Designing a nanobody against UPF0250 protein IMCC1989_2420

How should a binder cover a surface where oily side chains lie among positive charges? This site on UPF0250 protein IMCC1989_2420, from Gammaproteobacteria, presents methionine, phenylalanine, isoleucine and leucine on strands, beside lysines and a serine-bearing loop. All structures and outcomes here are computed, with a model's rating of the interface standing in for an experiment.

Target: MADNVNDQSTTPPVIEFPCHNYPVKIMGEASDTFLEFVLATTEVYAPNFDRNKVALKQSSKAKFSSVTVFITATGAKQLEEYHQALKANTAVKIVL

Starting nanobody: EVQLVESGGGLVQAGGSLRLSCVASGITIDDDLMAWYRQPPGNERDWVATILDDETDYADSVKGRFTVSRDNAKNTLYLQMNSLEPEDTATYYCWDVGDDIWGQGTLVTVSS

Numbering is sequential along each chain and follows no antibody scheme. Target residues are labelled as such, and all others are the nanobody's. Each mutant is made from and compared with the parent, the best design so far.

CDR1's Asp32 pairs with target Lys63, and Leu33 touches target Met27, Phe64 and Ile94. CDR2's Asp53 hydrogen-bonds to target Ser60, and Asp57 pairs with target Lys25. What follows from Asp32 to Pro, Leu33 to Val, Asp53 to Leu and Asp57 to Glu?

Prediction: Modelled binding is greatly reduced. No reliable pose emerges, so no single mutation can be blamed.

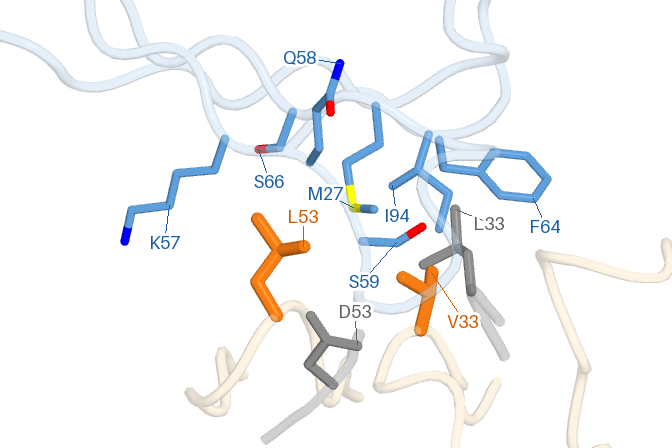
Asp53 to Leu and Leu33 to Val near target Met27, Ser59 and Phe64, with old side chains gray, new ones orange and target residues blue. Here and below, any dashes link polar atoms that lie close in one sampled model; only those that persist from model to model count as bonds in the text.

What about Asp32 to Glu, beside target Lys63, with Leu33 to Ser, on the oily patch?

Prediction: The pair is expected to hurt. The pose is uncertain, though serine plausibly covers the patch poorly.

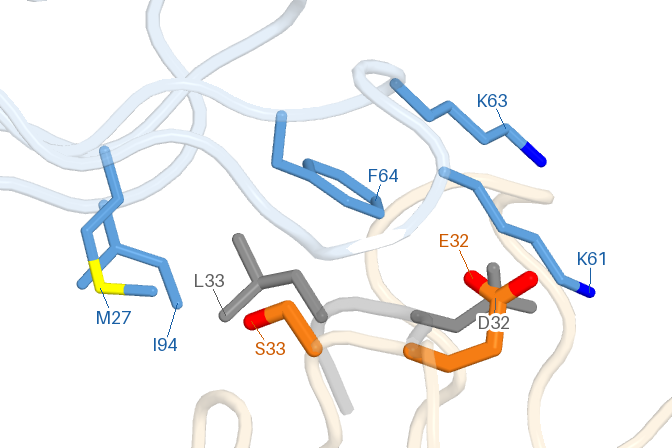
Leu33 to Ser and Asp32 to Glu near target Met27, Lys63 and Phe64.

Asp30, Asp32 and Asp57 form salt bridges with target Lys61, Lys63 and Lys25, respectively. How do Asp30 to Glu, Asp32 to Ser and Asp57 to Tyr fare?

Prediction: Computed binding is about unchanged. The bridges disappear, but Tyr57 lies against target Lys25, Met27 and Leu96, perhaps compensating.

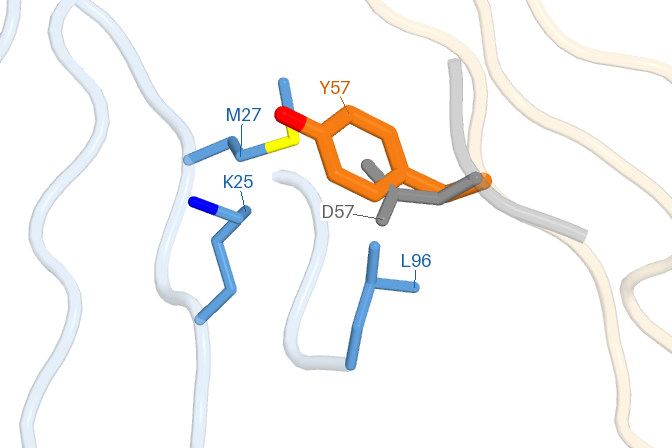
Asp57 to Tyr beside target Lys25, Met27 and Leu96.

Suppose those same mutations come with Asp53 to Glu, lengthening the partner of target Ser60. What then?

Prediction: The mutant roughly ties with the parent, still the starting design. In a shifted pose, Glu53 hydrogen-bonds to both side chain and backbone of target Ser60, without evident benefit.

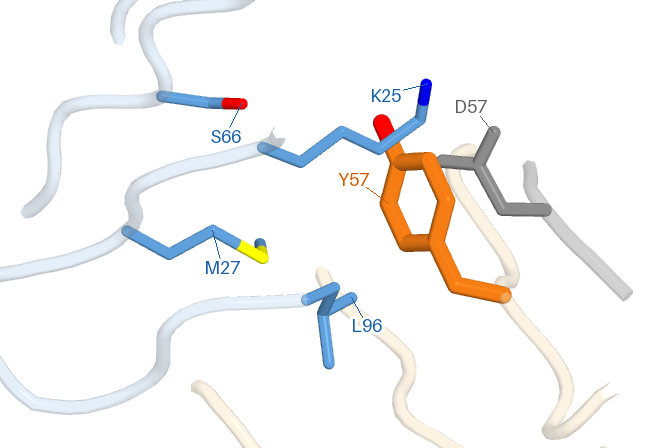
Asp57 to Tyr among target Lys25, Met27, Ser66 and Leu96.

Asp31 rests against target Lys61, and Leu52 in CDR2 against target Ser59 and Phe64. What if Asp31 to Leu and Leu52 to Phe accompany Asp53 to Glu and Asp57 to Tyr?

Prediction: The set is expected to help, and this mutant becomes the parent. The pose shifts, and Phe52 spreads across target Met27, Lys57 to Ser59 and Phe64 to Ser66, while Leu31 makes no lasting contact. The broad ring is a likely contributor, though its effect is not isolated.

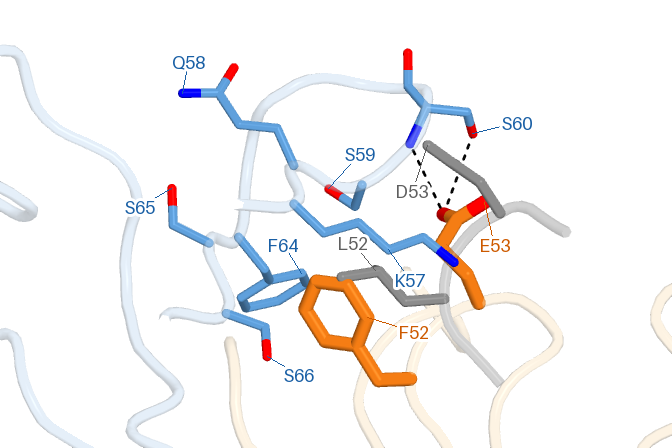
Leu52 to Phe and Asp53 to Glu near target Ser59, Ser60 and Phe64.

Ala35 in CDR1 only grazes target Ile94. What comes of Ala35 to Thr together with Phe52 to Leu, which removes that ring?

Prediction: The mutant is inferior by the score. Thr35 remains marginal and Leu52 retains only target Phe64, suggesting that leucine covers too little.

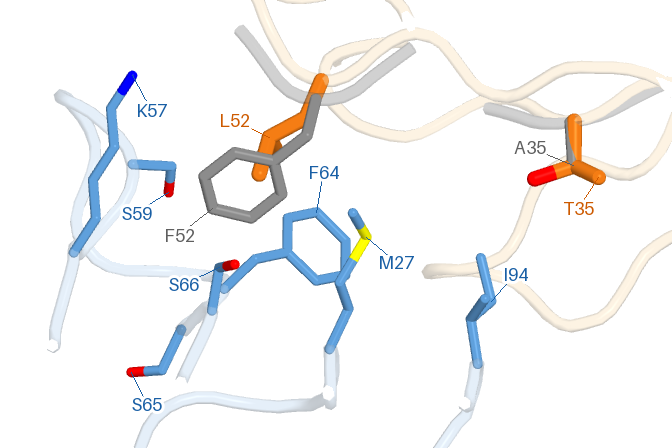
Phe52 to Leu and Ala35 to Thr near target Met27, Phe64 and Ile94.

Both Phe52 and Tyr57 touch target Met27 and a target lysine. How do Phe52 to Asp and Tyr57 to Asp compare?

Prediction: Modelled binding falls sharply. The pose moves and Asp57 regains target Lys25, but Asp52 scarcely reaches the surface. Charge pairing apparently cannot replace the rings' packing.

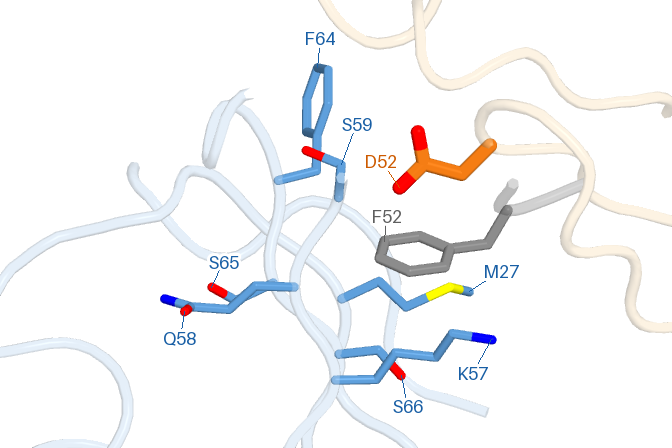
Phe52 to Asp near target Met27, Ser59 and Phe64.

Thr50 in CDR2 contacts target Met27 and Ile94. What happens with Thr50 to Gln, Ala35 to Leu, Phe52 to Thr and Tyr57 to Met?

Prediction: By the model, this mutant is far less likely to bind. Losing both rings may matter, but there is no dependable pose to inspect.

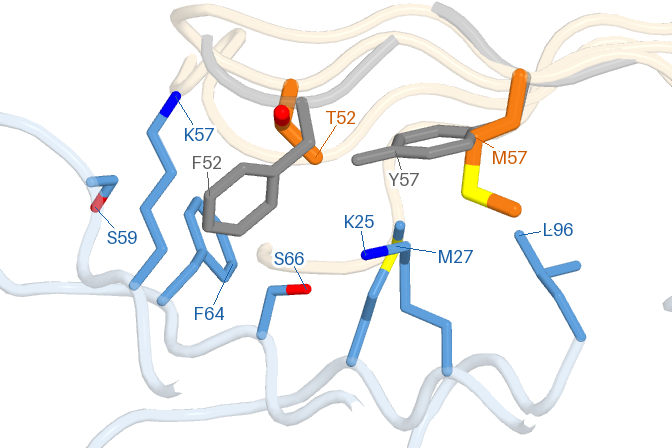
Phe52 to Thr and Tyr57 to Met, laid onto the parent's pose, near target Lys25, Met27 and Phe64.

Near Phe52, Glu53 bonds to target Ser60 and Glu55 pairs with target Lys57, while CDR3's Val97 touches target Lys93. What do Phe52 to Glu, Glu53 to Leu, Glu55 to Ser and Val97 to Ile do?

Prediction: They are expected to hurt. In a rearranged complex, Glu52 pairs with target Lys25, but framework Trp47 leaves target Leu96 and Thr50 leaves target Met27. New polar bonds seem not to repay the losses.

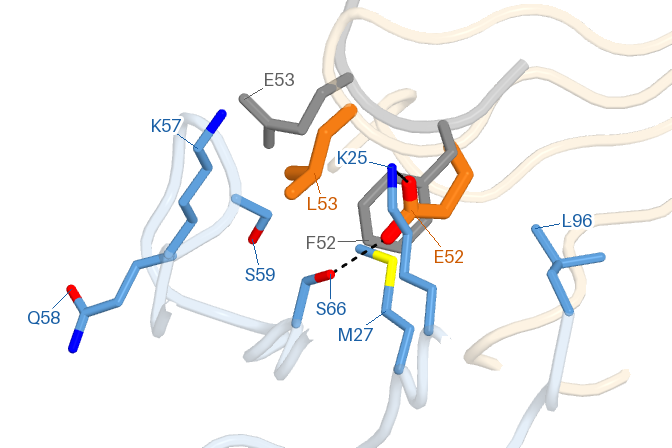
Phe52 to Glu and Glu53 to Leu near target Lys25, Met27 and Ser66, with the parent laid onto the new pose.

Thr50 sits on target Met27 and Ile94, and Val97 on target Lys93. What is the effect of Thr50 to Val with Val97 to Ala?

Prediction: Computed binding is improved, giving a new parent. Val50 touches target Met27, Ala97 meets target Phe64, and Tyr37 and Trp47 replace Trp95 against target Ile94. Exchanging a hydroxyl for a methyl may suit the oily patch, although either mutation could be responsible.

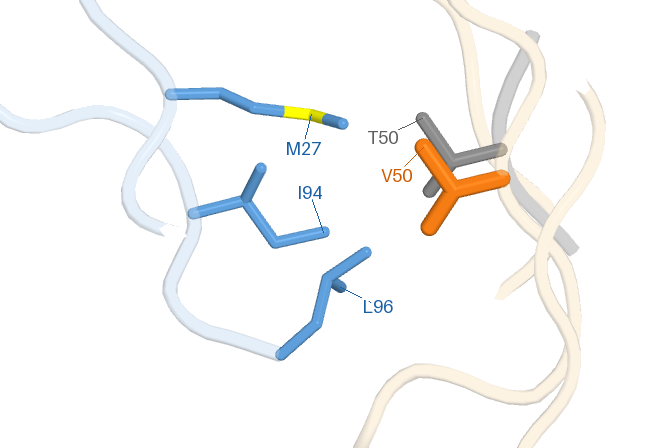
Thr50 to Val beside target Met27, Ile94 and Leu96.

Phe52 still spans the strands, while Asp100 in CDR3 brushes target Lys93. What about Phe52 to Pro with Asp100 to Tyr?

Prediction: The result is far inferior by the score, with no trustworthy pose. Proline probably cannot fill the aromatic ring's place, and it may distort CDR2.

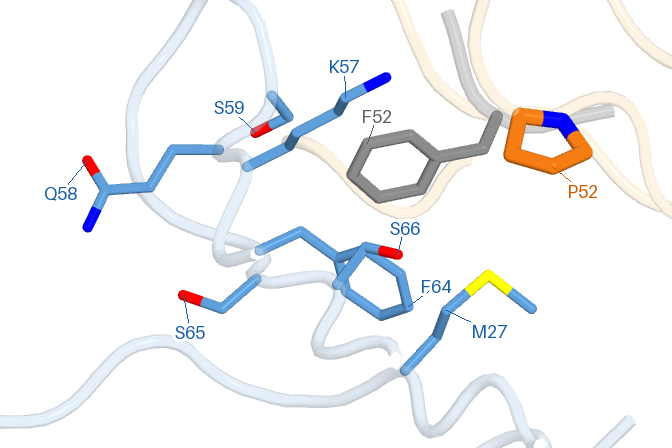
Phe52 to Pro near target Met27, Ser59 and Phe64.

Asp30 now pairs with target Lys63, Asp32 touches target Ser59 and Phe64, and Glu53 bonds to target Ser60. How do Asp30 to Glu, Asp32 to His and Glu53 to Leu fare?

Prediction: They are expected to hurt badly. The pose shifts, and both the salt bridge and the hydrogen bond vanish, which may account for the drop.

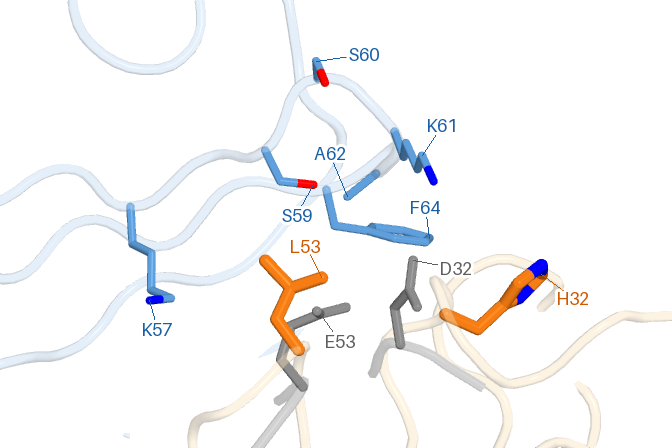
Glu53 to Leu and Asp32 to His near target Ser59, Ser60 and Phe64.

Asp30 and Glu55 pair with target Lys63 and Lys57. What follows from Asp30 to Tyr and Glu55 to Gln?

Prediction: Modelled binding is essentially unchanged, and the parent stays. Tyr30 leans on target Lys63 while Gln55 skims target Lys57, so these bridges appear dispensable.

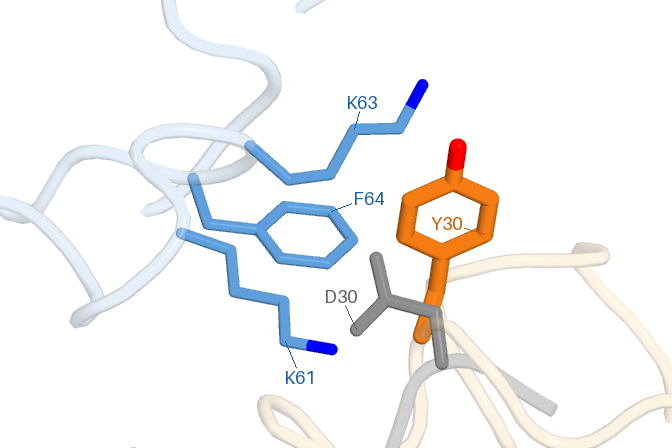
Asp30 to Tyr beside target Lys61, Lys63 and Phe64.

Gly98 in CDR3 lightly touches target Lys63 and Phe64. What if Asp30 to Tyr comes instead with Gly98 to Asp?

Prediction: The model makes binding much less likely. Asp98 hydrogen-bonds to target Ser59 in an altered pose, and Asp32 loses its packing. Since Tyr30 is tolerated in the previous mutant, suspicion falls on replacing the small, flexible glycine.

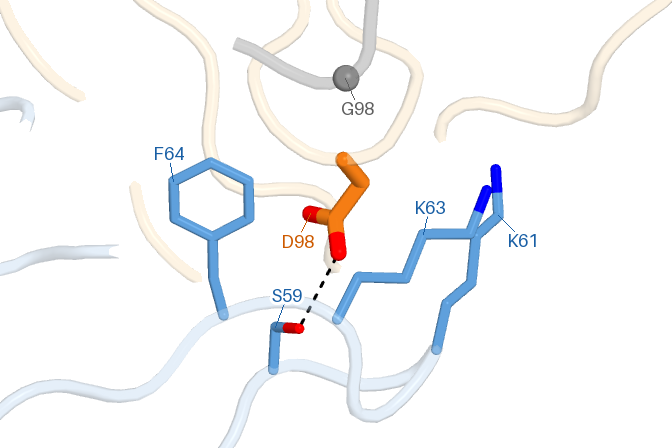
Gly98 to Asp near target Ser59, Lys61 and Lys63.

Ile29 in CDR1 has no stable contact, Glu53 bonds to target Ser60, and Trp95 in CDR3 touches target Lys93. What do Ile29 to Val, Glu53 to Asp and Trp95 to Phe yield?

Prediction: This mutant is superior by the score and becomes the parent. Phe95 reaches target Lys93 and Ile94, Asp53 adds a bond to the backbone of target Ser60, and Asp100 pairs with target Lys93. The smaller side chains may together allow a closer fit.

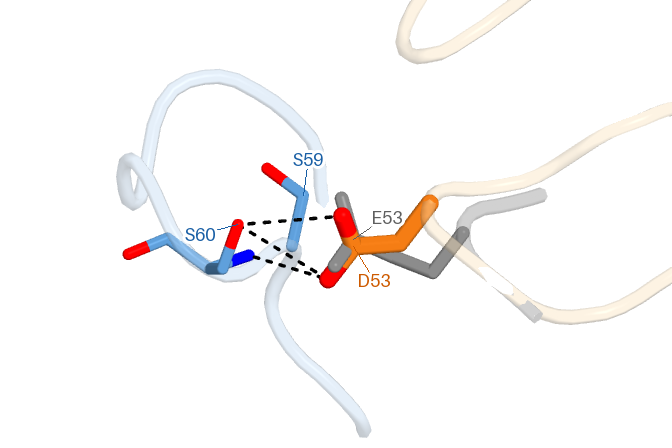
Glu53 to Asp beside target Ser59 and Ser60.

Leu31 lacks a steady partner, Asp32 touches target Phe64, and Phe52 and Tyr57 share target Met27. What comes of Leu31 to Asp, Asp32 to His, Phe52 to Asp and Tyr57 to Phe?

Prediction: Computed binding is greatly reduced. Asp31 pairs with target Lys61 and Phe57 keeps tyrosine's contacts, but Asp52 and His32 hardly touch the target, so lost packing is the likely cause.

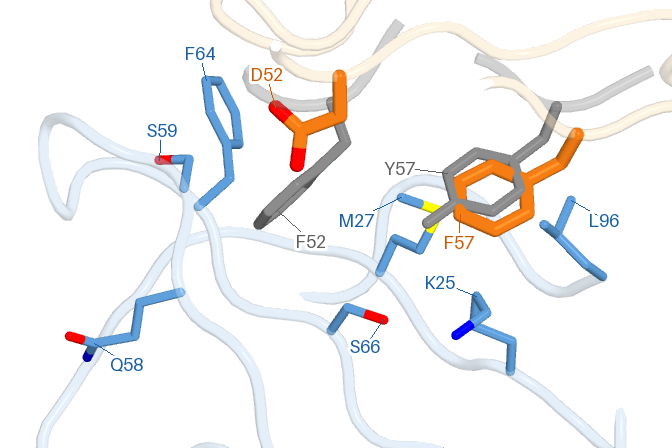
Phe52 to Asp and Tyr57 to Phe near target Met27, Phe64 and Leu96.

Asp32, Leu33 and, faintly, Gly98 meet target Phe64, while Phe95 covers target Lys93 and Ile94. How do Asp32 to Ile, Leu33 to Ile, Phe95 to Thr and Gly98 to Ser compare?

Prediction: They are expected to hurt severely. The pose changes, and although Ile33 keeps leucine's partners, Thr95 loses contact, perhaps being too short.

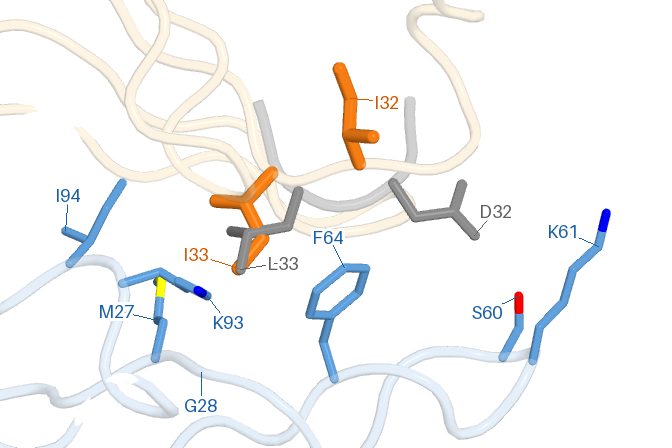
Leu33 to Ile and Asp32 to Ile near target Met27, Phe64 and Ile94.

With Phe52 over target Met27 and Phe64, and Phe95 over target Lys93 and Ile94, what do Phe52 to Trp and Phe95 to Ser do?

Prediction: The mutant is far inferior by the score. Trp52 preserves the old contacts while Ser95 holds none, which points to position 95, though crowding by tryptophan remains possible.

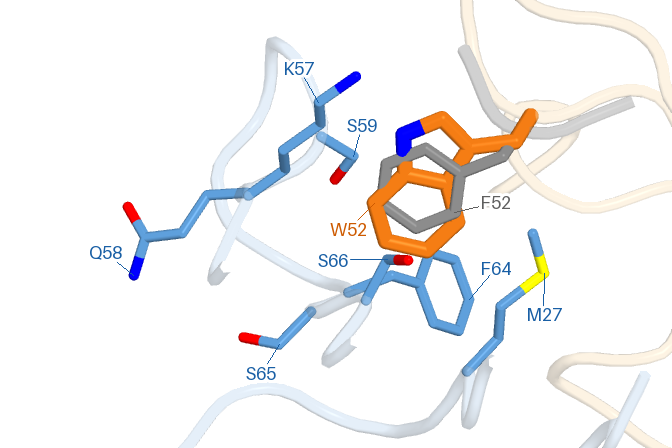
Phe52 to Trp near target Met27, Ser59 and Phe64.

The best design carries Ile29 to Val, Asp31 to Leu, Thr50 to Val, Leu52 to Phe, Asp57 to Tyr, Trp95 to Phe and Val97 to Ala, with Asp53 restored. Its interface is confidently modelled, and its predicted binding is far better than the start's.

Final nanobody: EVQLVESGGGLVQAGGSLRLSCVASGITVDLDLMAWYRQPPGNERDWVAVIFDDETYYADSVKGRFTVSRDNAKNTLYLQMNSLEPEDTATYYCFDAGDDIWGQGTLVTVSS

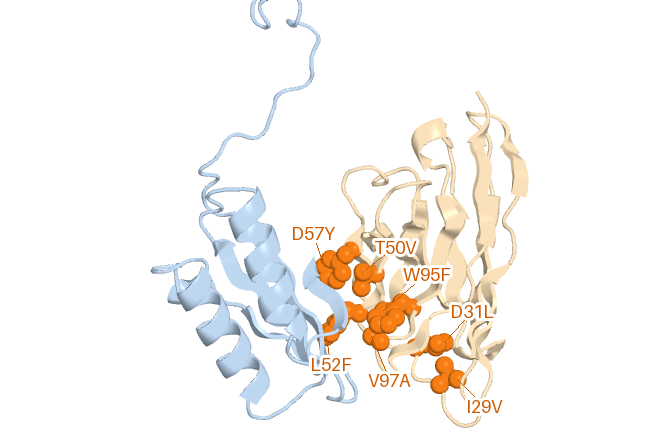
The final complex, with the target pale blue, the nanobody pale orange and side chains that differ from the start as orange spheres.

The predictions favor nonpolar cover for the strands: Phe52 across target Met27 and Phe64, Phe95 on target Lys93 and Ile94, and support from Leu33, Trp47, Val50 and Tyr57. Around that core they favor an acidic hydrogen-bond acceptor at 53 for target Ser60 and small residues at 97 and 98, although these preferences are inferred from combined mutations. Salt bridges from 30 and 55 appear negotiable. The changes to avoid are small or polar residues at 52 and 95, replacement of Gly98, and giving up core packing to pair with another target lysine.